The target is a bacterial DUF1330 domain-containing protein.

Target sequence: MAFEMLIGIEVSDEQGYRQYREAMMPILKSYGGKFGYDFVVSEVLKSQTPEAINRVFTLIFPDEKTKEAFFTDAEYAKVKERHFKPSVSSVTRISEFTS

Starting nanobody, numbered sequentially along the chain: QVQLVESGGGLVQPRGSLRLSCAASGFTEEILVMSWYRQAPGKEREMVSTILLKPKRENYSDSVKGRFTISRDNAKNTVYLHMNSLKPEDTAVYYCNAHADGREPWGQGTQVTVSS

Backbone model:
């Protein structure tokens, strides 16, 4: 079955984050990856961690090996440095599971 | 209007070959990724192969590696799937997909049937 990651982030630069999403999508799709859910968070009522969260999404991969390949991809690394790191102030890995 | 048109499906015997085509039109941006998916009766649509333009890279599902080859004619915005050593398990509707212009259109699909 597929490997799924549930991620919360704090987006600090909306335009930069949109640029990240557009640049990463071809790379993600080339690994067979996709977004499952994608939410803008109106309010956090409870969190087990102190970092703020204003966006929550899932990433789905064919398997965990493919997820690892995507996150170590050299072109993805460039996109992350250029667009993700300047636009996202924190990352919370809420859960990972087989779906 | 953005459009993907698949062709080349048909009925073939096991160990036979087919070439599928997907012609893309109506896009204003460069198409950086094009993909083939398939859906067999009673199953979920699954990735078969992808081709990324920048950097140039092909990916294949494990079930088709070594038998299928994806290629692209950038001048025509057309992607091909060369299918060799076909098996009954390859029987499915094959769909083309792309990501460009903020959109992810699908073609209508082309049926491939491998009879034993």
């Amino acid at each position: 079955m597929a490997f799924e990651m549930l991620i919360g982030i704090e987006v600090s630069d909306e335009q930069g984050y949109r640029q990240y999403r557009e640049a990463m999508m071809p790379i993600l799709k080339s690994y067979g990856g996709k977004f499952g859910y994608d939410f803008v968070v109106s309010e956090v009522l409870k969190s087990q961690t102190p970092e703020a969260i204003n966006r929550v999404f899932t990433l789905i991969f064919p398997d965990e090996k493919t997820k690892e390949a995507f996150f170590t991809d050299a072109e993805y690394a460039k996109v992350k440095e250029r667009h993700f790191k300047p636009s996202v102030s924190s990352v919370t890995r809420i859960s990972e599971f087989t779906s | 209007q953005v459009q993907l048109v698949e062709s080349g499906g048909g009925l073939v015997q096991p160990r036979g070959s087919l070439r599928l085509s997907c012609a893309a039109s109506g896009f204003t941006e460069e198409i950086l990724v094009m993909s083939w998916y398939r859906q067999a009766p009673g199953k979920e649509r699954e990735m078969v192969s992808t081709i990324l333009l920048k950097p140039k890279r092909e990916n294949y599902s494990d079930s088709v590696k070594g038998r299928f080859t994806i290629s692209r004619d950038n001048a025509k915005n057309t992607v091909y799937l060369h299918m060799n050593s076909l098996k009954p398990e390859d029987t499915a509707v094959y769909y083309c997909n792309a990501h460009a212009d903020g959109r992810e259109p699908w073609g209508q699909g082309t049926q491939v049937t491998v009879s034993s």

All structures and effects on binding are plausible estimates from structure prediction, not measurements.

## Step 1: positions 32 and 52

The starting nanobody, the first template, receives p.Leu32Tyr in CDR1 and p.Leu52Asn in CDR2. Both leucines rest on target Pro26, and Leu52 also meets target Ser30. Predicted binding is much weaker, so the template stays. The variant has no reliable placement; a bulkier ring and a polar amide may suit the nonpolar proline less than leucine does.

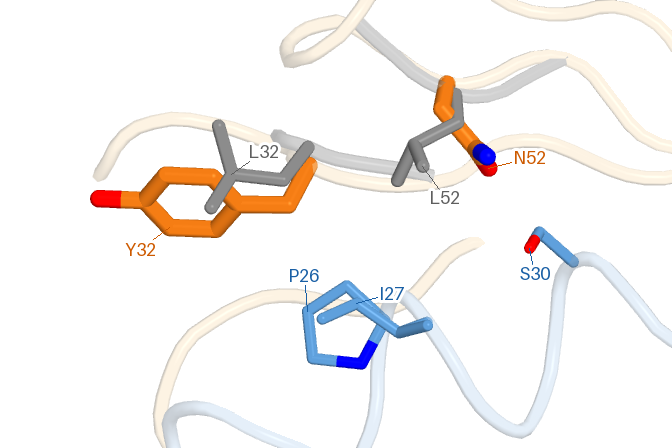
Edits p.Leu32Tyr and p.Leu52Asn are overlaid on the template pose near target Pro26 and Ser30, with old side chains gray, new ones orange and target residues blue. Dashes in these pictures mark polar contacts in a single prediction; the text goes by what most predictions agree on, which may be fewer bonds.

## Step 2: positions 32, 33 and 57

This step combines p.Leu32Met, p.Val33Tyr and p.Arg57Glu. Leu32 touches target Pro26, Val33 lies against target Pro26, Lys29 and Ser30, and CDR2's Arg57 forms a salt bridge with target Asp73. The variant is expected to be a much weaker binder and is dropped. Its position is uncertain, but Tyr33 could crowd the helix and Glu57 could repel the aspartate.

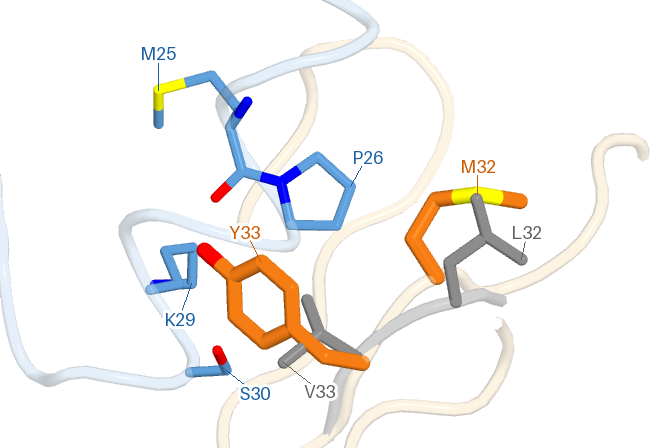
Edits p.Val33Tyr and p.Leu32Met are overlaid on the template pose beside target Pro26, Lys29 and Ser30.

## Step 3: positions 29, 33 and 50

The edits are p.Glu29Arg, p.Val33Ile and p.Thr50Ile. Binder Glu29 sits near the like-charged target Glu22, Val33 contacts the target helix, and Thr50 in CDR2 hydrogen-bonds to the backbone of target Ser30. Predicted binding is far weaker, and none is kept. No dependable pose emerges. Losing the threonine hydroxyl and adding bulk may outweigh any relief of charge repulsion.

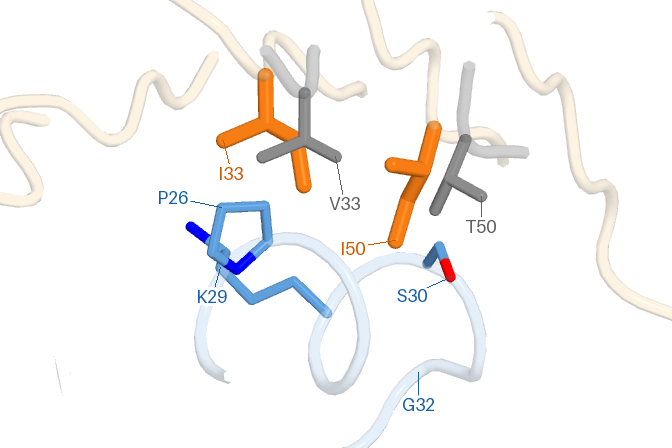
Edits p.Val33Ile and p.Thr50Ile appear with target Pro26, Lys29 and Ser30.

## Step 4: positions 57, 59 and 104

Here p.Arg57Thr, p.Asn59Thr and p.Glu104Ile replace residues that respectively pair with target Asp73, hydrogen-bond to the target Ser30 backbone and, from CDR3, lean on target Lys29. The result, expected to be a much weaker binder, is discarded. It cannot be placed reliably, perhaps because charges complementing both the aspartate and the lysine are gone.

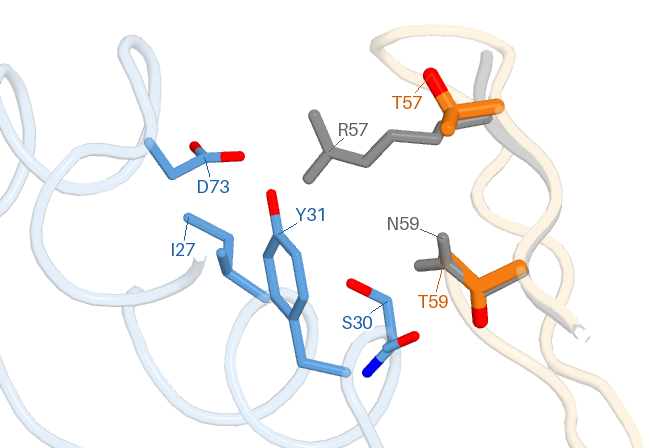
Edits p.Asn59Thr and p.Arg57Thr are overlaid on the template pose near target Ser30, Tyr31 and Asp73.

## Step 5: positions 32 and 57

With p.Leu32Met and p.Arg57Ile, the residues facing target Pro26 and Asp73 change. Predicted binding is much weaker, and the template stands. The docking is unresolved. Isoleucine cannot form a salt bridge, a plausible cost, though the methionine may contribute too.

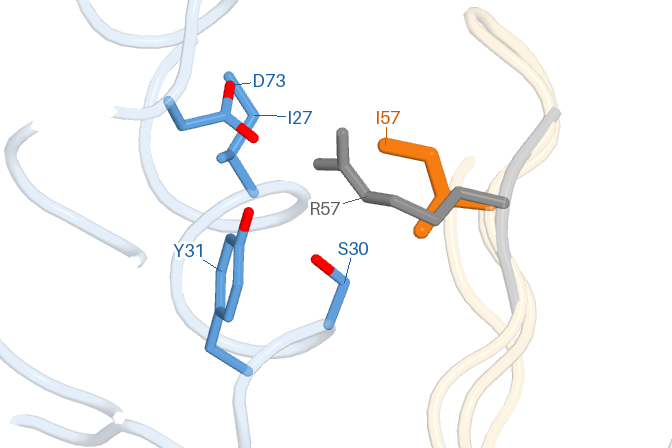
Edit p.Arg57Ile is overlaid on the template pose near target Tyr31 and Asp73.

## Step 6: positions 50, 102 and 104

This variant carries p.Thr50Asp, p.Gly102Ala and p.Glu104Val. Thr50 bonds to target Ser30, Gly102 in CDR3 grazes target Glu22, and Glu104 lies along target Lys29. It is expected to be a far weaker binder and is set aside. No pose is convincing. Aspartate probably cannot donate a hydrogen bond as threonine can, and valine offers the lysine no countercharge.

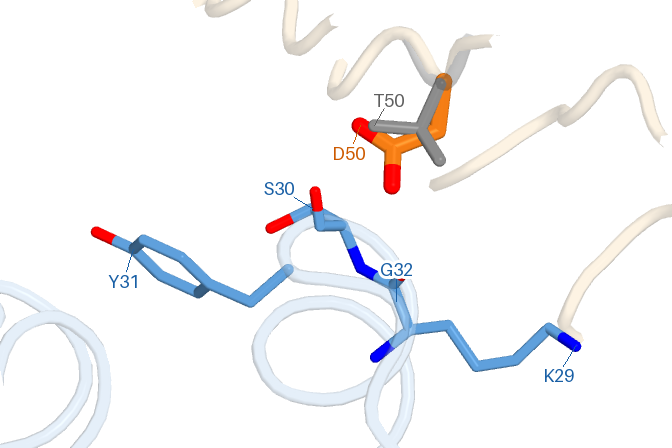
Edit p.Thr50Asp is overlaid on the template pose beside target Lys29, Ser30 and Tyr31.

## Step 7: positions 52 and 59

Edits p.Leu52Phe and p.Asn59Asp alter the leucine against target Pro26 and Ser30 and the asparagine bonded to that serine's backbone. Predicted binding is much weaker, so neither carries forward. With no settled pose, the likely problems are a ring that fits poorly and a carboxylate facing a backbone carbonyl.

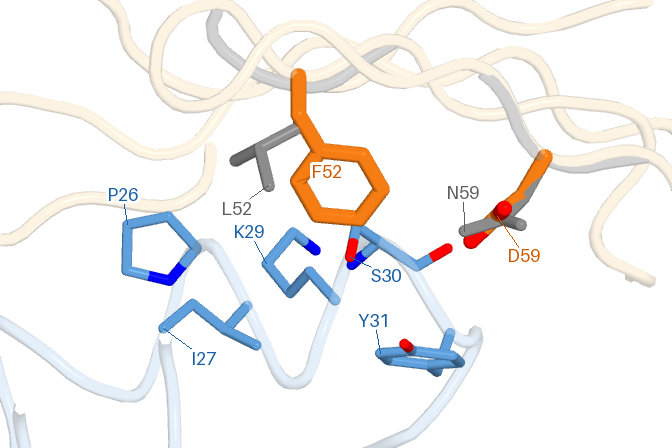
Edits p.Leu52Phe and p.Asn59Asp are overlaid on the template pose near target Pro26, Ser30 and Tyr31.

## Step 8: positions 28 and 59

The edits are p.Thr28Val and p.Asn59Arg. Thr28 in CDR1 has no lasting target contact, while Asn59 bonds to the target Ser30 backbone. Predicted binding is stronger, and this becomes the template. Arg59 now lies against target Tyr31, and binder His99 trades target Lys29 for Pro26. Arginine's long, positively charged side chain may suit the aromatic ring. Val28 makes no steady contact, but its share cannot be separated.

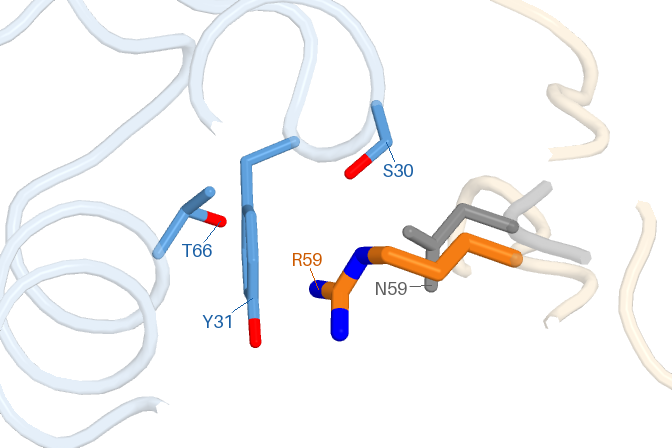
Edit p.Asn59Arg appears with target Ser30, Tyr31 and Thr66.

## Step 9: positions 57, 59 and 104

This step applies p.Arg57Ala, p.Arg59Ala and p.Glu104Asn. The arginines meet target Asp73 and Tyr31 respectively, and Glu104 forms a salt bridge with target Lys29. Expected to be a much weaker binder, the variant is dropped. It finds no reliable position, plausibly because these shorter, neutral residues give up both charge pairing and reach.

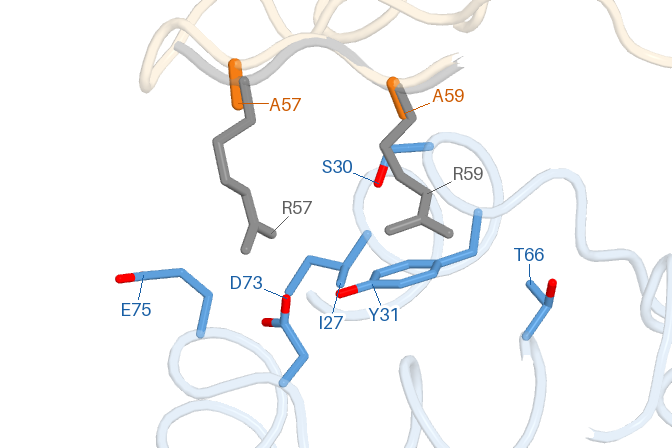
Edits p.Arg59Ala and p.Arg57Ala are overlaid on the template pose near target Tyr31 and Asp73.

## Step 10: positions 57 and 59

Edits p.Arg57Asn and p.Arg59Ser replace the same partners of target Asp73 and Tyr31. Predicted binding is far weaker, and the template is unchanged. The pose is uncertain even with binder Glu104 intact, suggesting that small polar groups cannot stand in for the arginine pair.

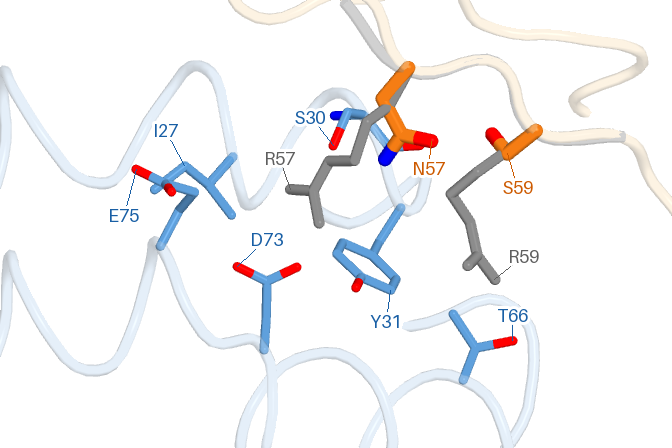
Edits p.Arg57Asn and p.Arg59Ser are overlaid on the template pose near target Tyr31 and Asp73.

## Step 11: positions 52 and 55

In CDR2, p.Leu52Gln and p.Pro55Ser change residues resting on target Pro26 and Glu75 respectively. The variant is expected to be a much weaker binder and is not kept. Gln52 hydrogen-bonds to target Ser30 but leaves Pro26, which binder His99 also loses, and Ser55 only brushes target Glu75. The new bond apparently fails to repay the lost packing, and removing proline may loosen the loop.

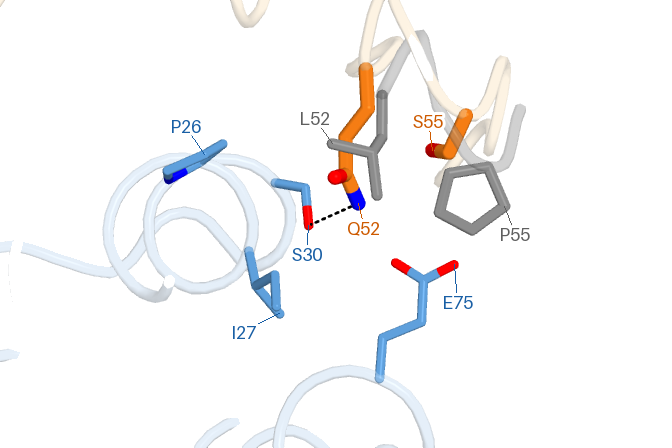
Edits p.Leu52Gln and p.Pro55Ser appear with target Pro26, Ser30 and Glu75.

## Step 12: positions 33 and 52

The edits are p.Val33Ile and p.Leu52Ile. Both original residues touch target Pro26, and Val33 also meets target Lys29. Predicted binding is much weaker, so the template stays. No trustworthy pose results. Since both sites remain hydrophobic, side-chain shape probably matters in at least one.

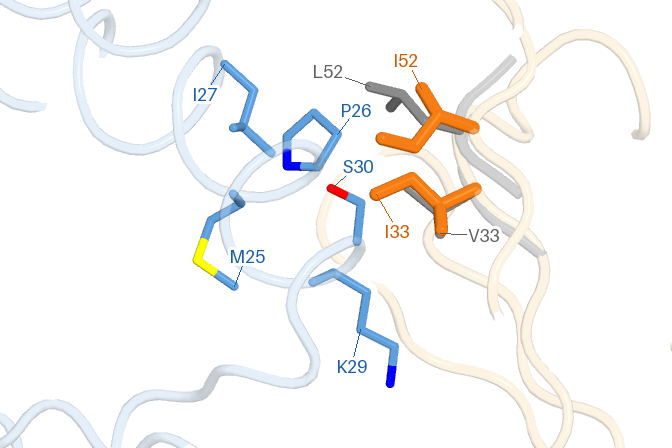
Edits p.Val33Ile and p.Leu52Ile are overlaid on the template pose beside target Pro26, Lys29 and Ser30.

## Step 13: positions 99 and 100

CDR3 receives p.His99Tyr and p.Ala100Leu. His99 rests on target Met25 and Pro26, while Ala100 has no consistent contact. This variant is expected to be a stronger binder and becomes the template. Tyr99 keeps those contacts and reaches target Lys29, to which binder Tyr37 now hydrogen-bonds. The larger ring may cover the helix better, though Leu100, still without steady contact, could help indirectly.

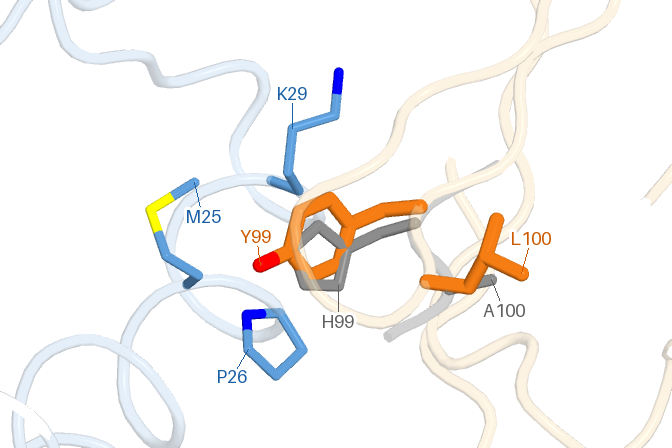
Edits p.His99Tyr and p.Ala100Leu appear with target Met25, Pro26 and Lys29.

## Step 14: positions 52, 59 and 99

This step combines p.Leu52Asn, p.Arg59Asp and p.Tyr99Arg. Leu52 meets target Pro26 and Ser30, Arg59 meets target Tyr31, and Tyr99 spans target Met25, Pro26 and Lys29. Predicted binding is far weaker, and all are discarded. The placement is unreliable. The shorter CDR2 residues probably lose packing, and Arg99 could repel the target lysine.

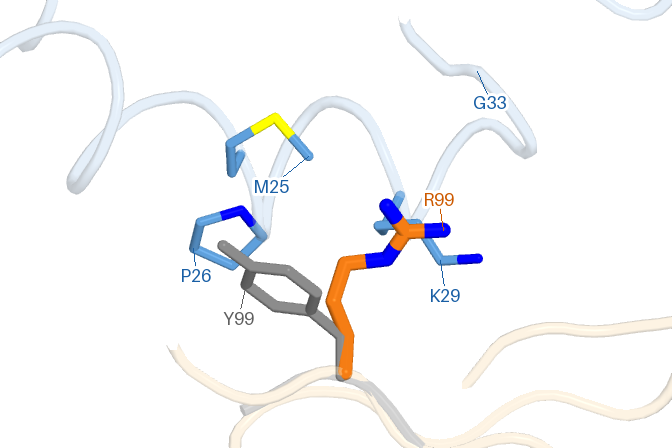
Edit p.Tyr99Arg is overlaid on the template pose beside target Met25, Pro26 and Lys29.

## Step 15: positions 57 and 59

Edits p.Arg57Gln and p.Arg59Pro change the residues facing target Asp73 and Tyr31. The result is expected to be a much weaker binder, so the template remains. Its docking is unclear. Glutamine lacks the charge for a salt bridge, and proline may distort the binder's backbone.

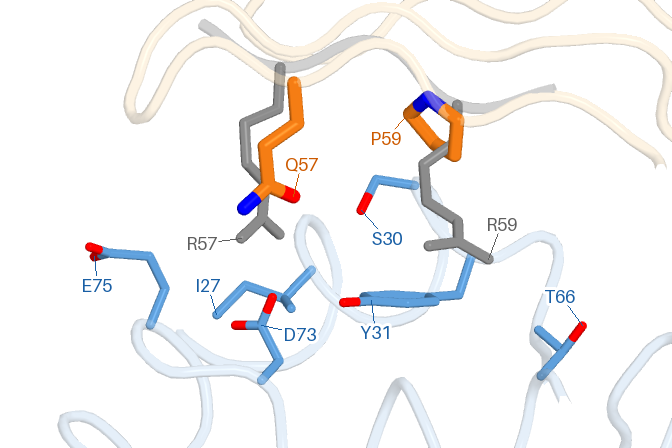
Edits p.Arg57Gln and p.Arg59Pro are overlaid on the template pose near target Tyr31 and Asp73.

## Step 16: positions 59 and 99

With p.Arg59Trp and p.Tyr99Ile, the partners of target Tyr31 and of target Met25, Pro26 and Lys29 are replaced. Predicted binding is much weaker, and neither is retained. Ile99 keeps the same neighbors and Trp59 spreads from target Tyr31 to Gly32 and Pro62, but the binder shifts. Thr50 loses its bond to target Ser30, and Val33 leaves target Lys29. The bulky tryptophan may push the nanobody out of register, though isoleucine could share responsibility.

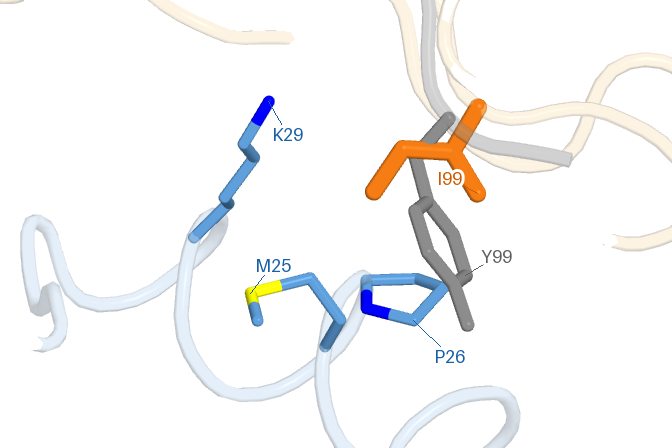
Edit p.Tyr99Ile appears with target Met25, Pro26 and Lys29, with the old binder overlaid on the new pose.

## Step 17: positions 34, 56 and 101

Edits p.Met34Tyr, p.Lys56Asn and p.Asp101Pro fall in CDR1, CDR2 and CDR3 respectively, at residues without steady target contacts. Predicted binding is stronger, making this the template. The new residues also lack such contacts. Binder Tyr37 loses its bond to target Lys29, and framework Asp62 no longer sits near the like-charged target Asp63. The contacts do not clearly explain the gain; reduced repulsion or a stiffer CDR3 might contribute.

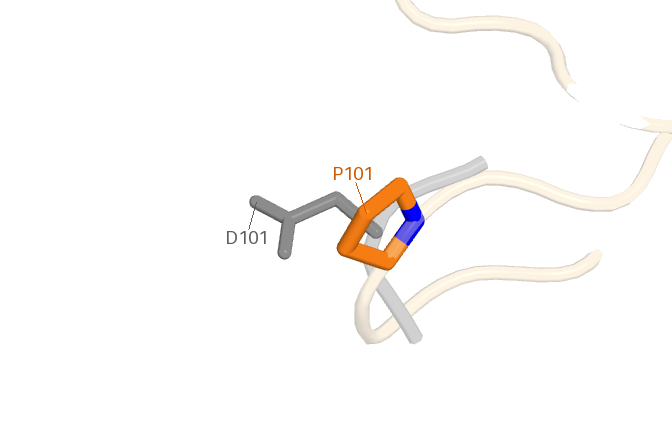
Edit p.Asp101Pro is shown, with no target residue close enough to draw.

## Step 18: positions 35 and 104

The edits are p.Ser35Thr and p.Glu104Asn. Ser35 in CDR1 skims target Lys29, while Glu104 lies against that lysine in a salt bridge. The variant is expected to be a weaker binder and is dropped. Thr35 remains marginal, Asn104 hydrogen-bonds to the lysine, and binder Asn97 loses its own bond to it. A neutral amide probably holds this charge less well than glutamate.

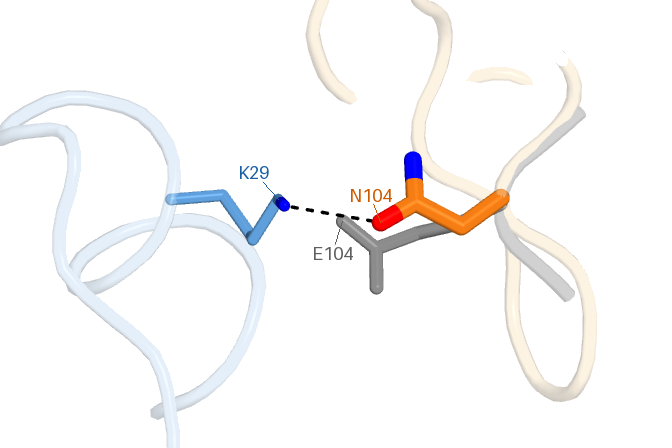
Edit p.Glu104Asn appears with target Lys29.

## Step 19: positions 32 and 59

Edits p.Leu32Met and p.Arg59Tyr replace residues resting on target Pro26 and Tyr31 respectively. Predicted binding is much weaker, so the template stays. Both contacts persist, while binder Tyr37 and Arg57 gain hydrogen bonds to target Lys29 and Ser30 respectively. The contacts therefore do not explain the loss, although leucine's shape or arginine's charge may matter.

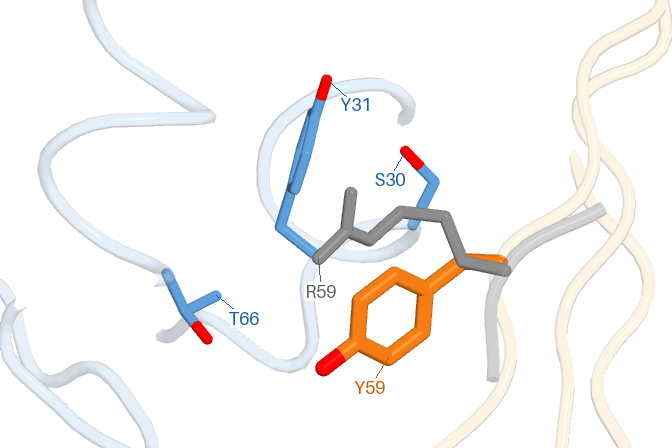
Edit p.Arg59Tyr appears with target Ser30, Tyr31 and Thr66.

## The resulting design

The best design is the step 17 template, carrying p.Thr28Val, p.Met34Tyr, p.Lys56Asn, p.Asn59Arg, p.His99Tyr, p.Ala100Leu and p.Asp101Pro. It is expected to be a much stronger binder than the starting nanobody, and its interface is modelled with confidence.

Final sequence: QVQLVESGGGLVQPRGSLRLSCAASGFVEEILVYSWYRQAPGKEREMVSTILLKPNRERYSDSVKGRFTISRDNAKNTVYLHMNSLKPEDTAVYYCNAYLPGREPWGQGTQVTVSS

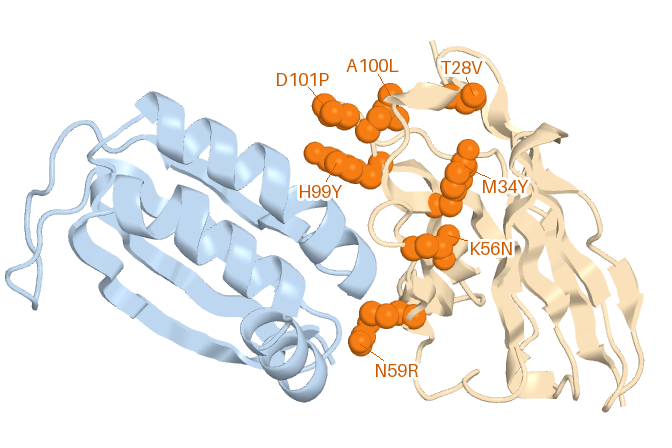
The whole final complex shows the target in pale blue, the binder in pale orange and side chains that differ from the start as orange spheres.

## What the target favors

The predictions favor a close fit along the target helix from Met25 to Tyr31. Binder Leu32, Val33 and Leu52 supply aliphatic packing around target Pro26, and aromatic Tyr99 covers target Met25, Pro26 and Lys29. Binder Thr50 offers a small hydrogen-bonding group to the target Ser30 backbone, and Arg59 lays a long cationic side chain against target Tyr31.

Around that core, the predictions favor complementary charges: binder Glu104, supported by a hydrogen bond from Asn97, at target Lys29, binder Arg57 at target Asp73, and binder Asp62 at target Lys65. Binder Pro55 adds packing against target Glu75.

They disfavor removing the charge at binder positions 57 or 104, replacing Arg59 with short or aromatic residues, and reshaping positions 32, 33, 50 or 52, even conservatively. Extra contacts alone do not ensure stronger predicted binding, while residues outside the interface are worth exploring. Because every step combines edits, each single-position preference remains an inference.